The starting design was a 125-residue nanobody for which the prediction found no reliable way to sit on its target, a bacterial periplasmic or secreted lipoprotein (possibly one domain of it). All structures and outcomes here came from computation, not experiment.

Target: MKSISGKIFCKLLHLHGWQLQRIRGSHHIYTHPSRSEILTVPVHGNQDLKIGTLSKLLKDAGLTEHDF

Starting nanobody: EVQLLESGGGEVQPGGSLRLSCAASGFTVRLSRMSWYRQAPGKQREWVSTITAIAKTYYAESVKGRFTISRDNAKNTLYLQMSSLRAEDTAVYYCAKTEFPEDYDDDQDGDKIYWGQGTLVTVKP

Modelled complex:
């Protein structure tokens, strides 16, 4: 699985019903009105997310690589 | 300039139906995250339903199976079809658009939400 940047992941979250609640430093904090999870996306310019971080975020967001 | 104009509210008997409309200008509804919220007297505004740019829909538990969010891209209009209405559905209903900016400032308090002025739905006792 090829990683993507935190910026791109945030855009995908918006497409899937997630809403940005707050930015704290480099951490963009998302919630979804139908889910209980709170997502923290590290955003460092255009730097790709580490694969482990992306995998955890996908799982917590209820998404897979097929949602890209 | 983003504008959202709700209509279709009114009085209805329990078990009845209404369709709310939200005419939008200054942006494209099809490409936007659009939502309905409502506020009953003396209560906080609460989320009702969302449709995303990729046409995924989401509903609050209290309205699932009774309300349907949709849009008409040719008319740039968002809809909420309400059925099986109950007294607890009485509220002012708001159309909302969530802004998805290209860049965020570090001190941003979250996504910006644009609100319509609301349309009153009253379900008679």

Numbering runs sequentially along each chain, not by an antibody scheme, and every mutation was in the nanobody.

## Candidate 1: G110Y

G110Y put a bulky aromatic ring on a flexible CDR3 glycine with no assignable contacts. The candidate ranked lower than the start. Its placement stayed uncertain, so contacts could not explain why.

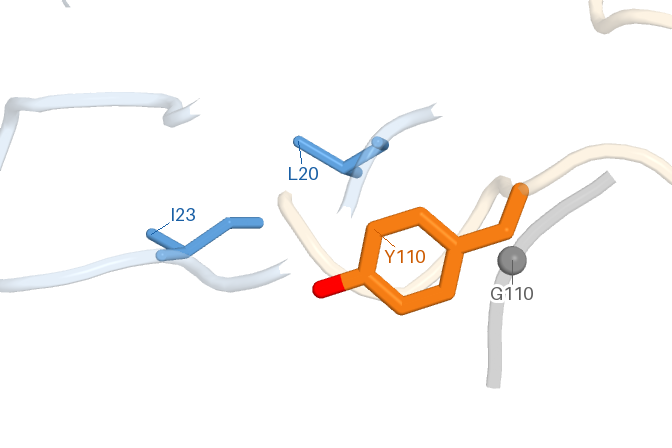
G110Y near target Leu20 and Ile23, with the old binder overlaid on the new pose (old side chain gray, new orange, target residues blue). The close-ups each come from a single predicted structure, whose polar contacts are dashed; the description keeps to bonds found in a majority of the models.

## Candidate 2: Y58I/D103K

Y58I/D103K removed a CDR2 ring and reversed a CDR3 charge, neither with known partners. The pair underperformed the start in silico and gave no dependable interface to interpret.

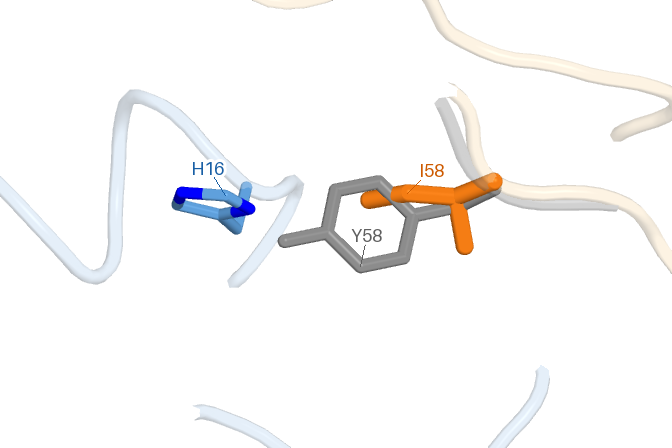
Y58I near target His16, with the old binder overlaid on the new pose.

## Candidate 3: I54A/Y58S

I54A/Y58S shrank two CDR2 side chains of the still unplaced start. It came out behind in the prediction, again without a settled position.

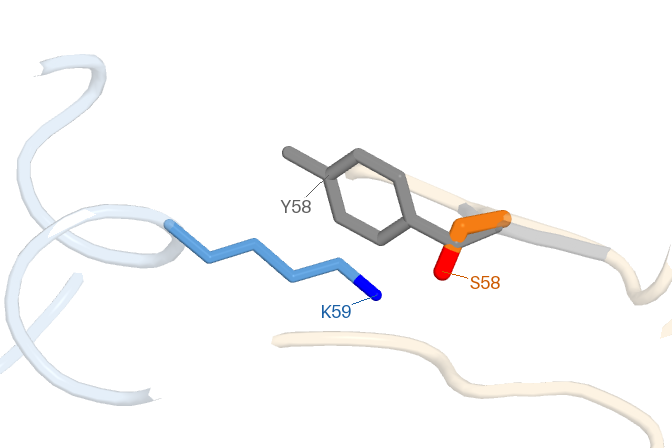
Y58S near target Lys59, with the old binder overlaid on the new pose.

## Candidate 4: T52L/F100Q

T52L/F100Q made CDR2 more hydrophobic and CDR3 more polar, at sites with undefined contacts. This ranked below the start, and its docking remained too uncertain to suggest a reason.

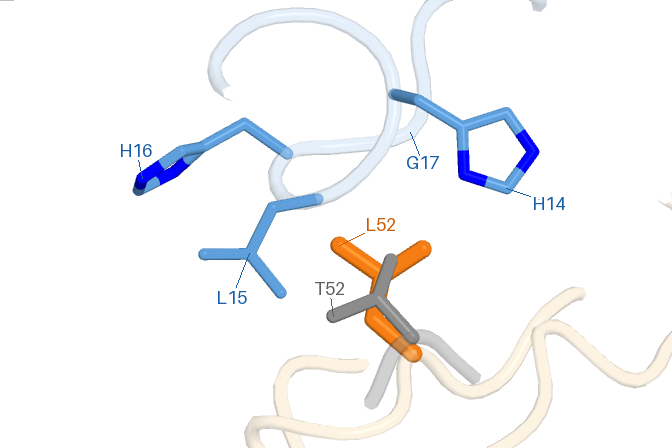
T52L beside target His14, Leu15, His16 and Gly17.

## Candidate 5: R33L/D107N

R33L/D107N removed a positive charge from CDR1 and a negative one from CDR3, neither with identifiable partners. It outperformed the start in silico by a wide margin and became the current lead.

A well-defined pose appeared, with Leu33 against target His14 and Gly17, where a helix ends. Asn107 made no lasting contact. A compact, uncharged leucine may have suited that surface better than arginine, which is costly to bury, but neither mutation was tried alone.

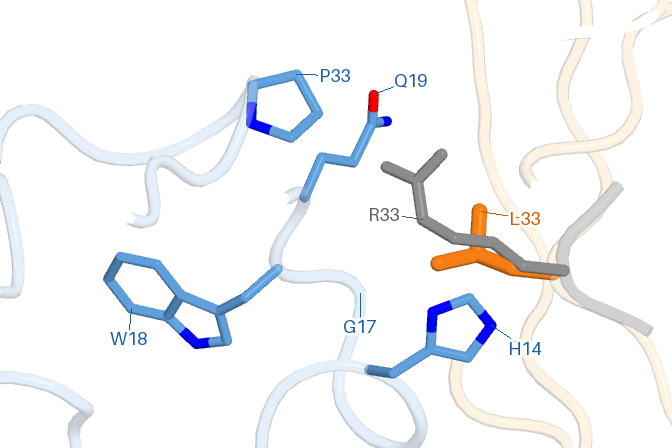
R33L among target His14, Gly17, Trp18, Gln19 and Pro33.

## Candidate 6: T52Y/Y58Q

T52Y/Y58Q changed two CDR2 residues. Thr52 had touched target Leu15 and His16 and hydrogen-bonded to the Leu15 backbone. Tyr58 had touched target His16 and His32 and hydrogen-bonded to the His16 backbone.

The candidate ranked far below the current lead, and its pose became unreliable. Crowding at 52, loss of the ring at 58, or both may have been responsible.

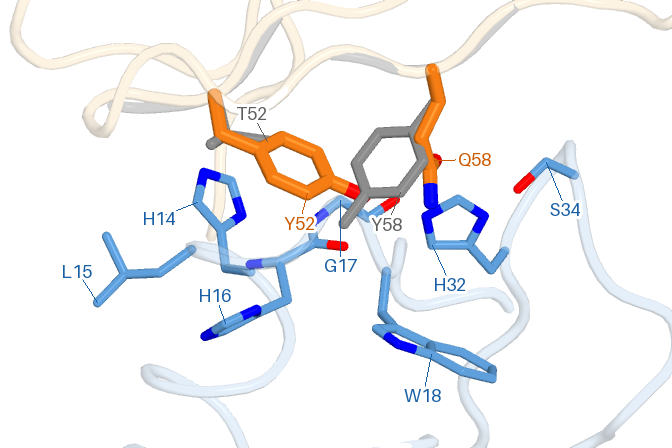
T52Y/Y58Q overlaid on the earlier pose, near target Leu15, His16, His32 and Ser34.

## Candidate 7: N107D/Q108Y

N107D/Q108Y restored a CDR3 charge and added a ring beside it. Asn107 had no consistent partner, while Gln108 shared a backbone-to-backbone hydrogen bond with target Ile23.

The prediction put this pair behind the current lead. Tyr108 lay against target Leu20 and Ile23, but the backbone bond disappeared, and Asp107 stayed unengaged. Binder Asp111 gained a hydrogen bond to target His14, while binder Leu33 lost that histidine and binder Phe100 lost target Cys10 and Lys11. The loop may have shifted at the expense of helix packing.

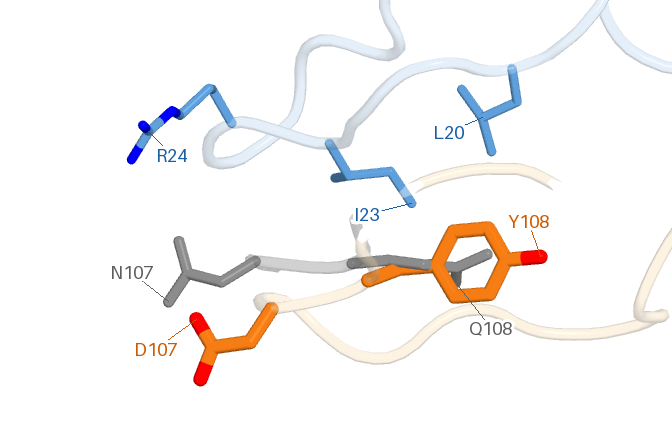
N107D/Q108Y near target Leu20, Ile23 and Arg24.

## Candidate 8: T98L

T98L enlarged a CDR3 threonine that rested on target Gln19. It heavily underperformed the current lead in silico. No trustworthy pose remained, suggesting that leucine was too large or too nonpolar beside that glutamine.

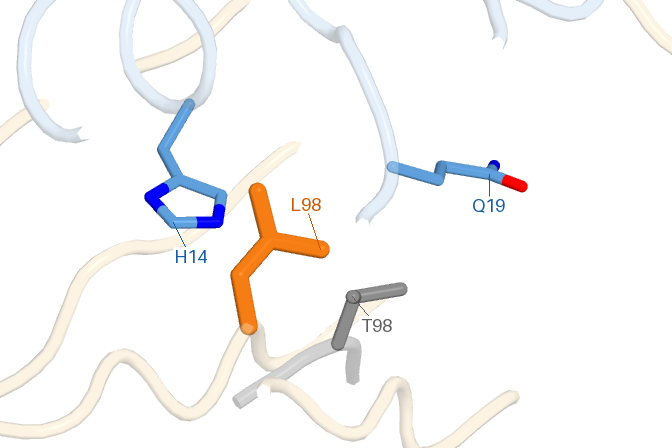
T98L near target His14 and Gln19.

## Candidate 9: I54K

I54K introduced a charge where CDR2's Ile54 covered target Leu15 and His16. The result ranked far lower than the current lead.

Lys54 retained only Leu15. As in candidate 7, binder Leu33 and Phe100 lost helix contacts while Asp111 gained a bond to target His14. Lysine probably made a poor substitute for branched hydrophobic packing.

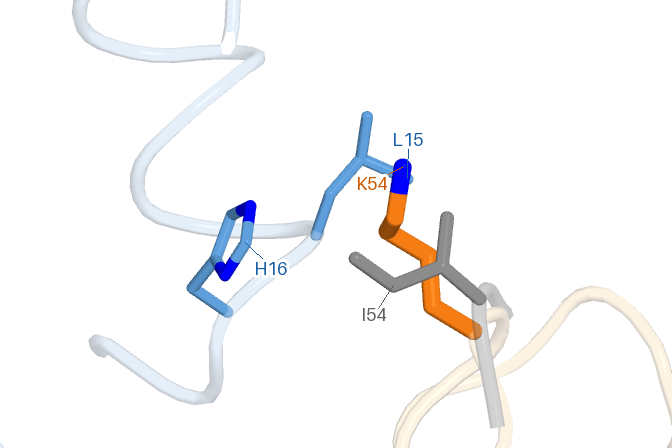
I54K beside target Leu15 and His16.

## Candidate 10: Y104L

Y104L replaced a CDR3 tyrosine that contacted target Leu20, Ile23 and His28. It came out ahead in the prediction and became the current lead, retaining R33L/D107N.

Leu104 kept target His28, gave up the other two and reached target Lys7. The smaller side chain may have fitted better between strand and helix, where lysine's hydrocarbon stem can offer a nonpolar surface.

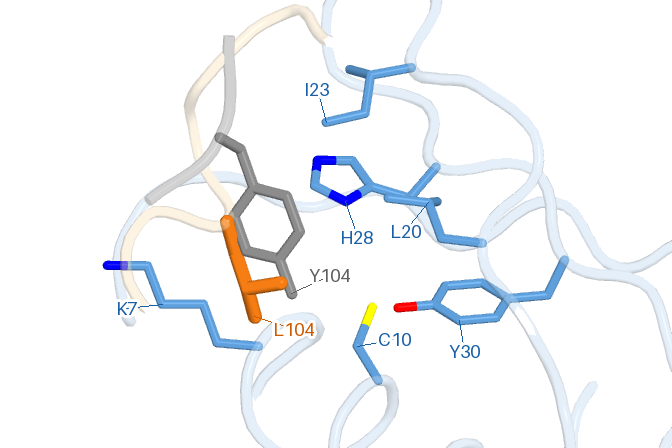
Y104L among target Lys7, Cys10, Leu20, Ile23, His28 and Tyr30.

## Candidate 11: D106P

D106P placed proline at a CDR3 position with no persistent target contact. It ranked far below the current lead.

Pro106 found no steady partner either, but binder Leu104 lost target Lys7, and binder Asp111 gained a bond to target His14. Proline restricts the backbone and lacks an amide hydrogen, so it probably distorted the loop.

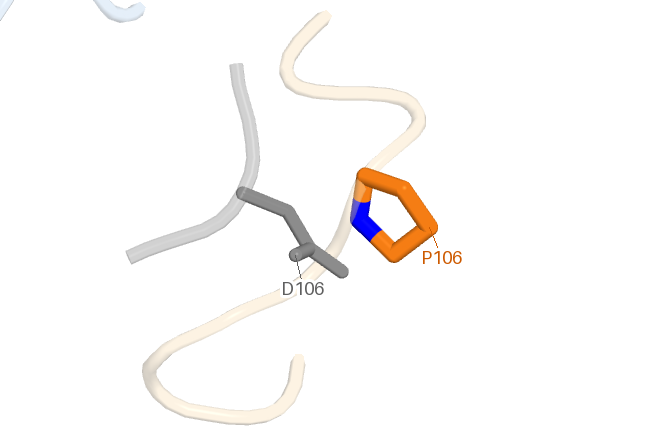
D106P, with no target residue close enough to draw.

## Candidate 12: D105E

D105E lengthened a CDR3 aspartate that only grazed target Lys7 and Val43. The ranking was essentially unchanged, and the current lead stayed. Glu105 merely brushed target Ile23, consistent with a peripheral position accepting either acid.

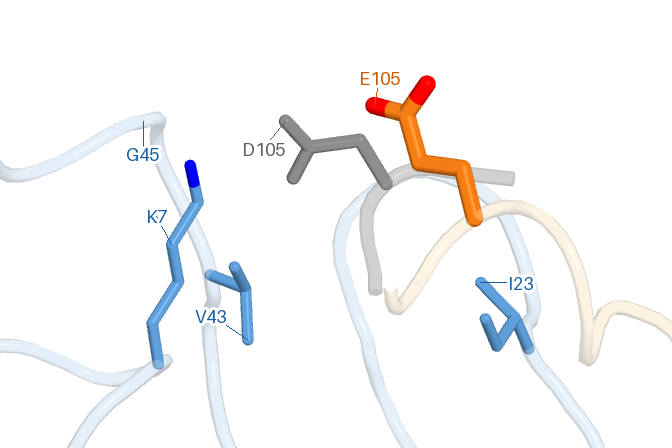
D105E near target Lys7, Ile23, Val43 and Gly45.

## Candidate 13: T52I/N107I

T52I/N107I removed the Thr52 hydroxyl bonded to target Leu15's backbone and replaced Asn107, which by then skimmed target Ile23. The pair fell far behind the current lead in the prediction.

Ile52 touched only target His16. Binder Ile54 lost target Leu15 and His16, and binder Lys56 lost its hydrogen bond to that histidine. New contacts did not compensate: Ile107 with target Leu20 and Ile23, Tyr58 with target Ser34, and Asp111 with target Gln19. A loosened CDR2 was the likely cost, though the mutations' effects could not be separated.

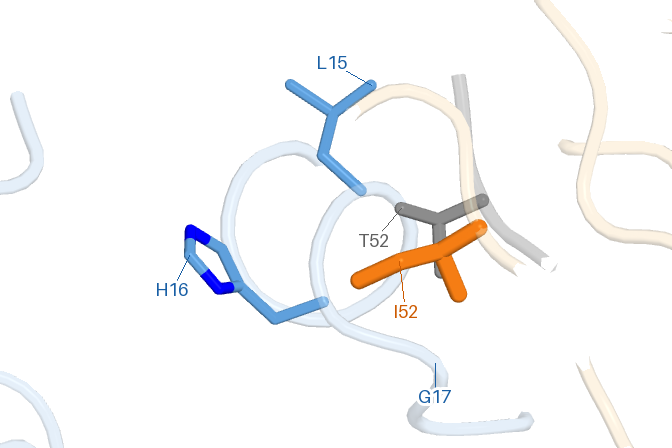
T52I beside target Leu15, His16 and Gly17.

## Candidate 14: A53G/Y58D

A53G/Y58D trimmed Ala53, which lightly contacted target Leu15, and removed the ring lying against target His16 and His32. In silico, it greatly underperformed the current lead.

Gly53 had no stable contact, and Asp58 only hydrogen-bonded to target Ser34. Losing tyrosine's packing and backbone bond plausibly hurt, although glycine's flexibility may have contributed.

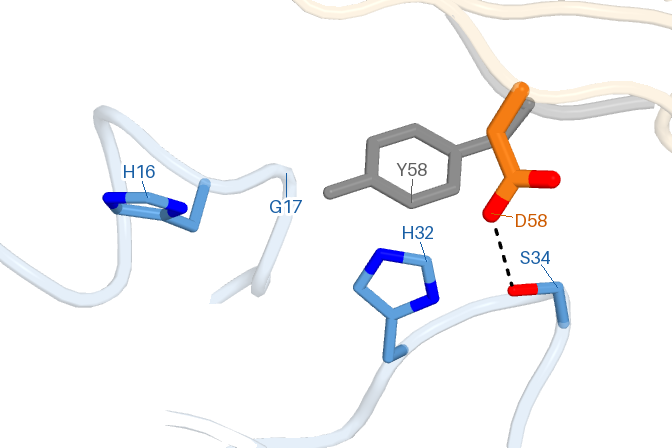
Y58D near target His16, Gly17, His32 and Ser34.

## Candidate 15: D111S

D111S shortened CDR3's Asp111, which touched target Leu20 and hydrogen-bonded to its backbone through both main chain and side chain. The candidate ranked about level with the current lead and was not kept. Ser111 lost the packing but preserved the bonds, suggesting that these mattered more than charge.

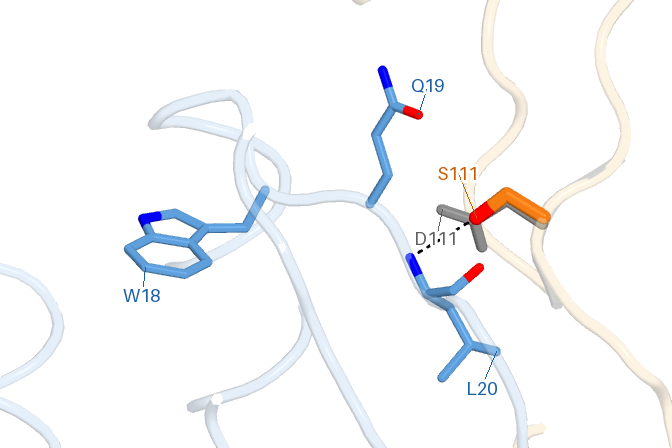
D111S beside target Trp18, Gln19 and Leu20.

## Candidate 16: D111M

D111M exchanged that same aspartate, bonded to target Leu20, for a longer, nonpolar residue. It ranked lower than the current lead. Met111 contacted target Gln19 and Leu20 and kept the main-chain bond, but its packing apparently could not replace the side-chain bond that aspartate and serine both made.

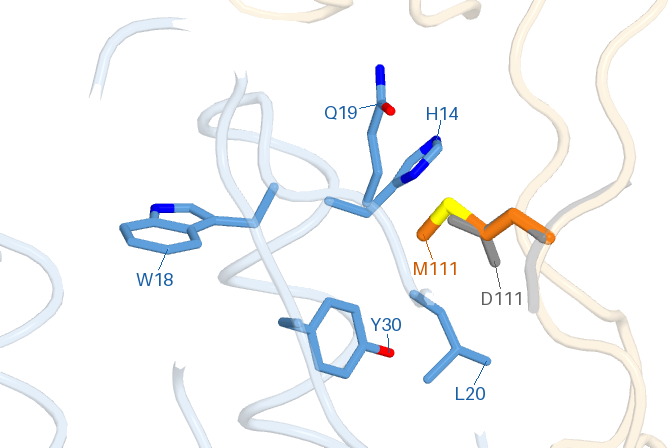
D111M among target His14, Trp18, Gln19, Leu20 and Tyr30.

## The overall best design

Candidate 10, carrying R33L/Y104L/D107N, ranked highest, far above the start, and had a confidently predicted interface.

Final nanobody: EVQLLESGGGEVQPGGSLRLSCAASGFTVRLSLMSWYRQAPGKQREWVSTITAIAKTYYAESVKGRFTISRDNAKNTLYLQMSSLRAEDTAVYYCAKTEFPEDLDDNQDGDKIYWGQGTLVTVKP

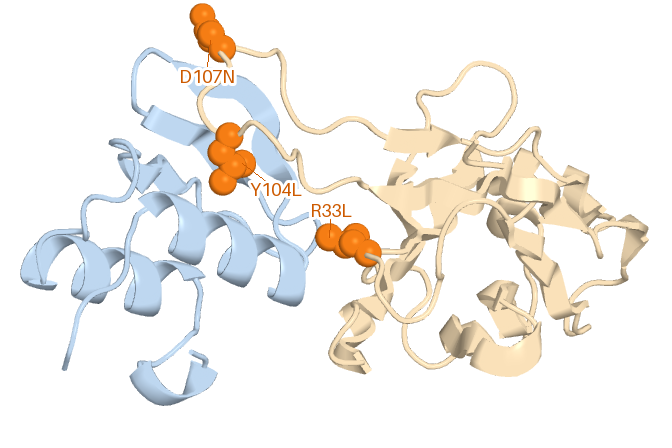
The whole final complex, with the target pale blue, the binder pale orange and side chains that differ from the start as orange spheres.

## What this target wants

The predictions favored hydrophobic cover along the target's helix: binder Leu33 on His14 and neighboring Gly17, Ile54 on Leu15 and His16, Phe100 on Cys10, Lys11 and His14, and leucine rather than tyrosine at 104, bridging Lys7 and the strand residue His28. At the helix end, they favored hydrogen-bonding side chains in CDR2: small Thr52, Lys56 and aromatic Tyr58, though 52 and 58 were only changed alongside other positions. Framework Trp47, never varied, rested on target Pro33 and Ser34.

Along the target's strand, the favored design paired backbones, joining binder Gln108, Gly110 and Asp111 to target Ile23, Gln21 and Leu20, respectively. Short polar side chains suited this region: threonine at 98, and aspartate or serine at 111.

The predictions disfavored lysine at 54, leucine at 98, proline at 106 and methionine at 111, as well as every pair that replaced Thr52 or Tyr58. Extra hydrophobic contact with the strand did not improve predicted binding when helix packing or hydrogen bonds to the target's backbone were lost.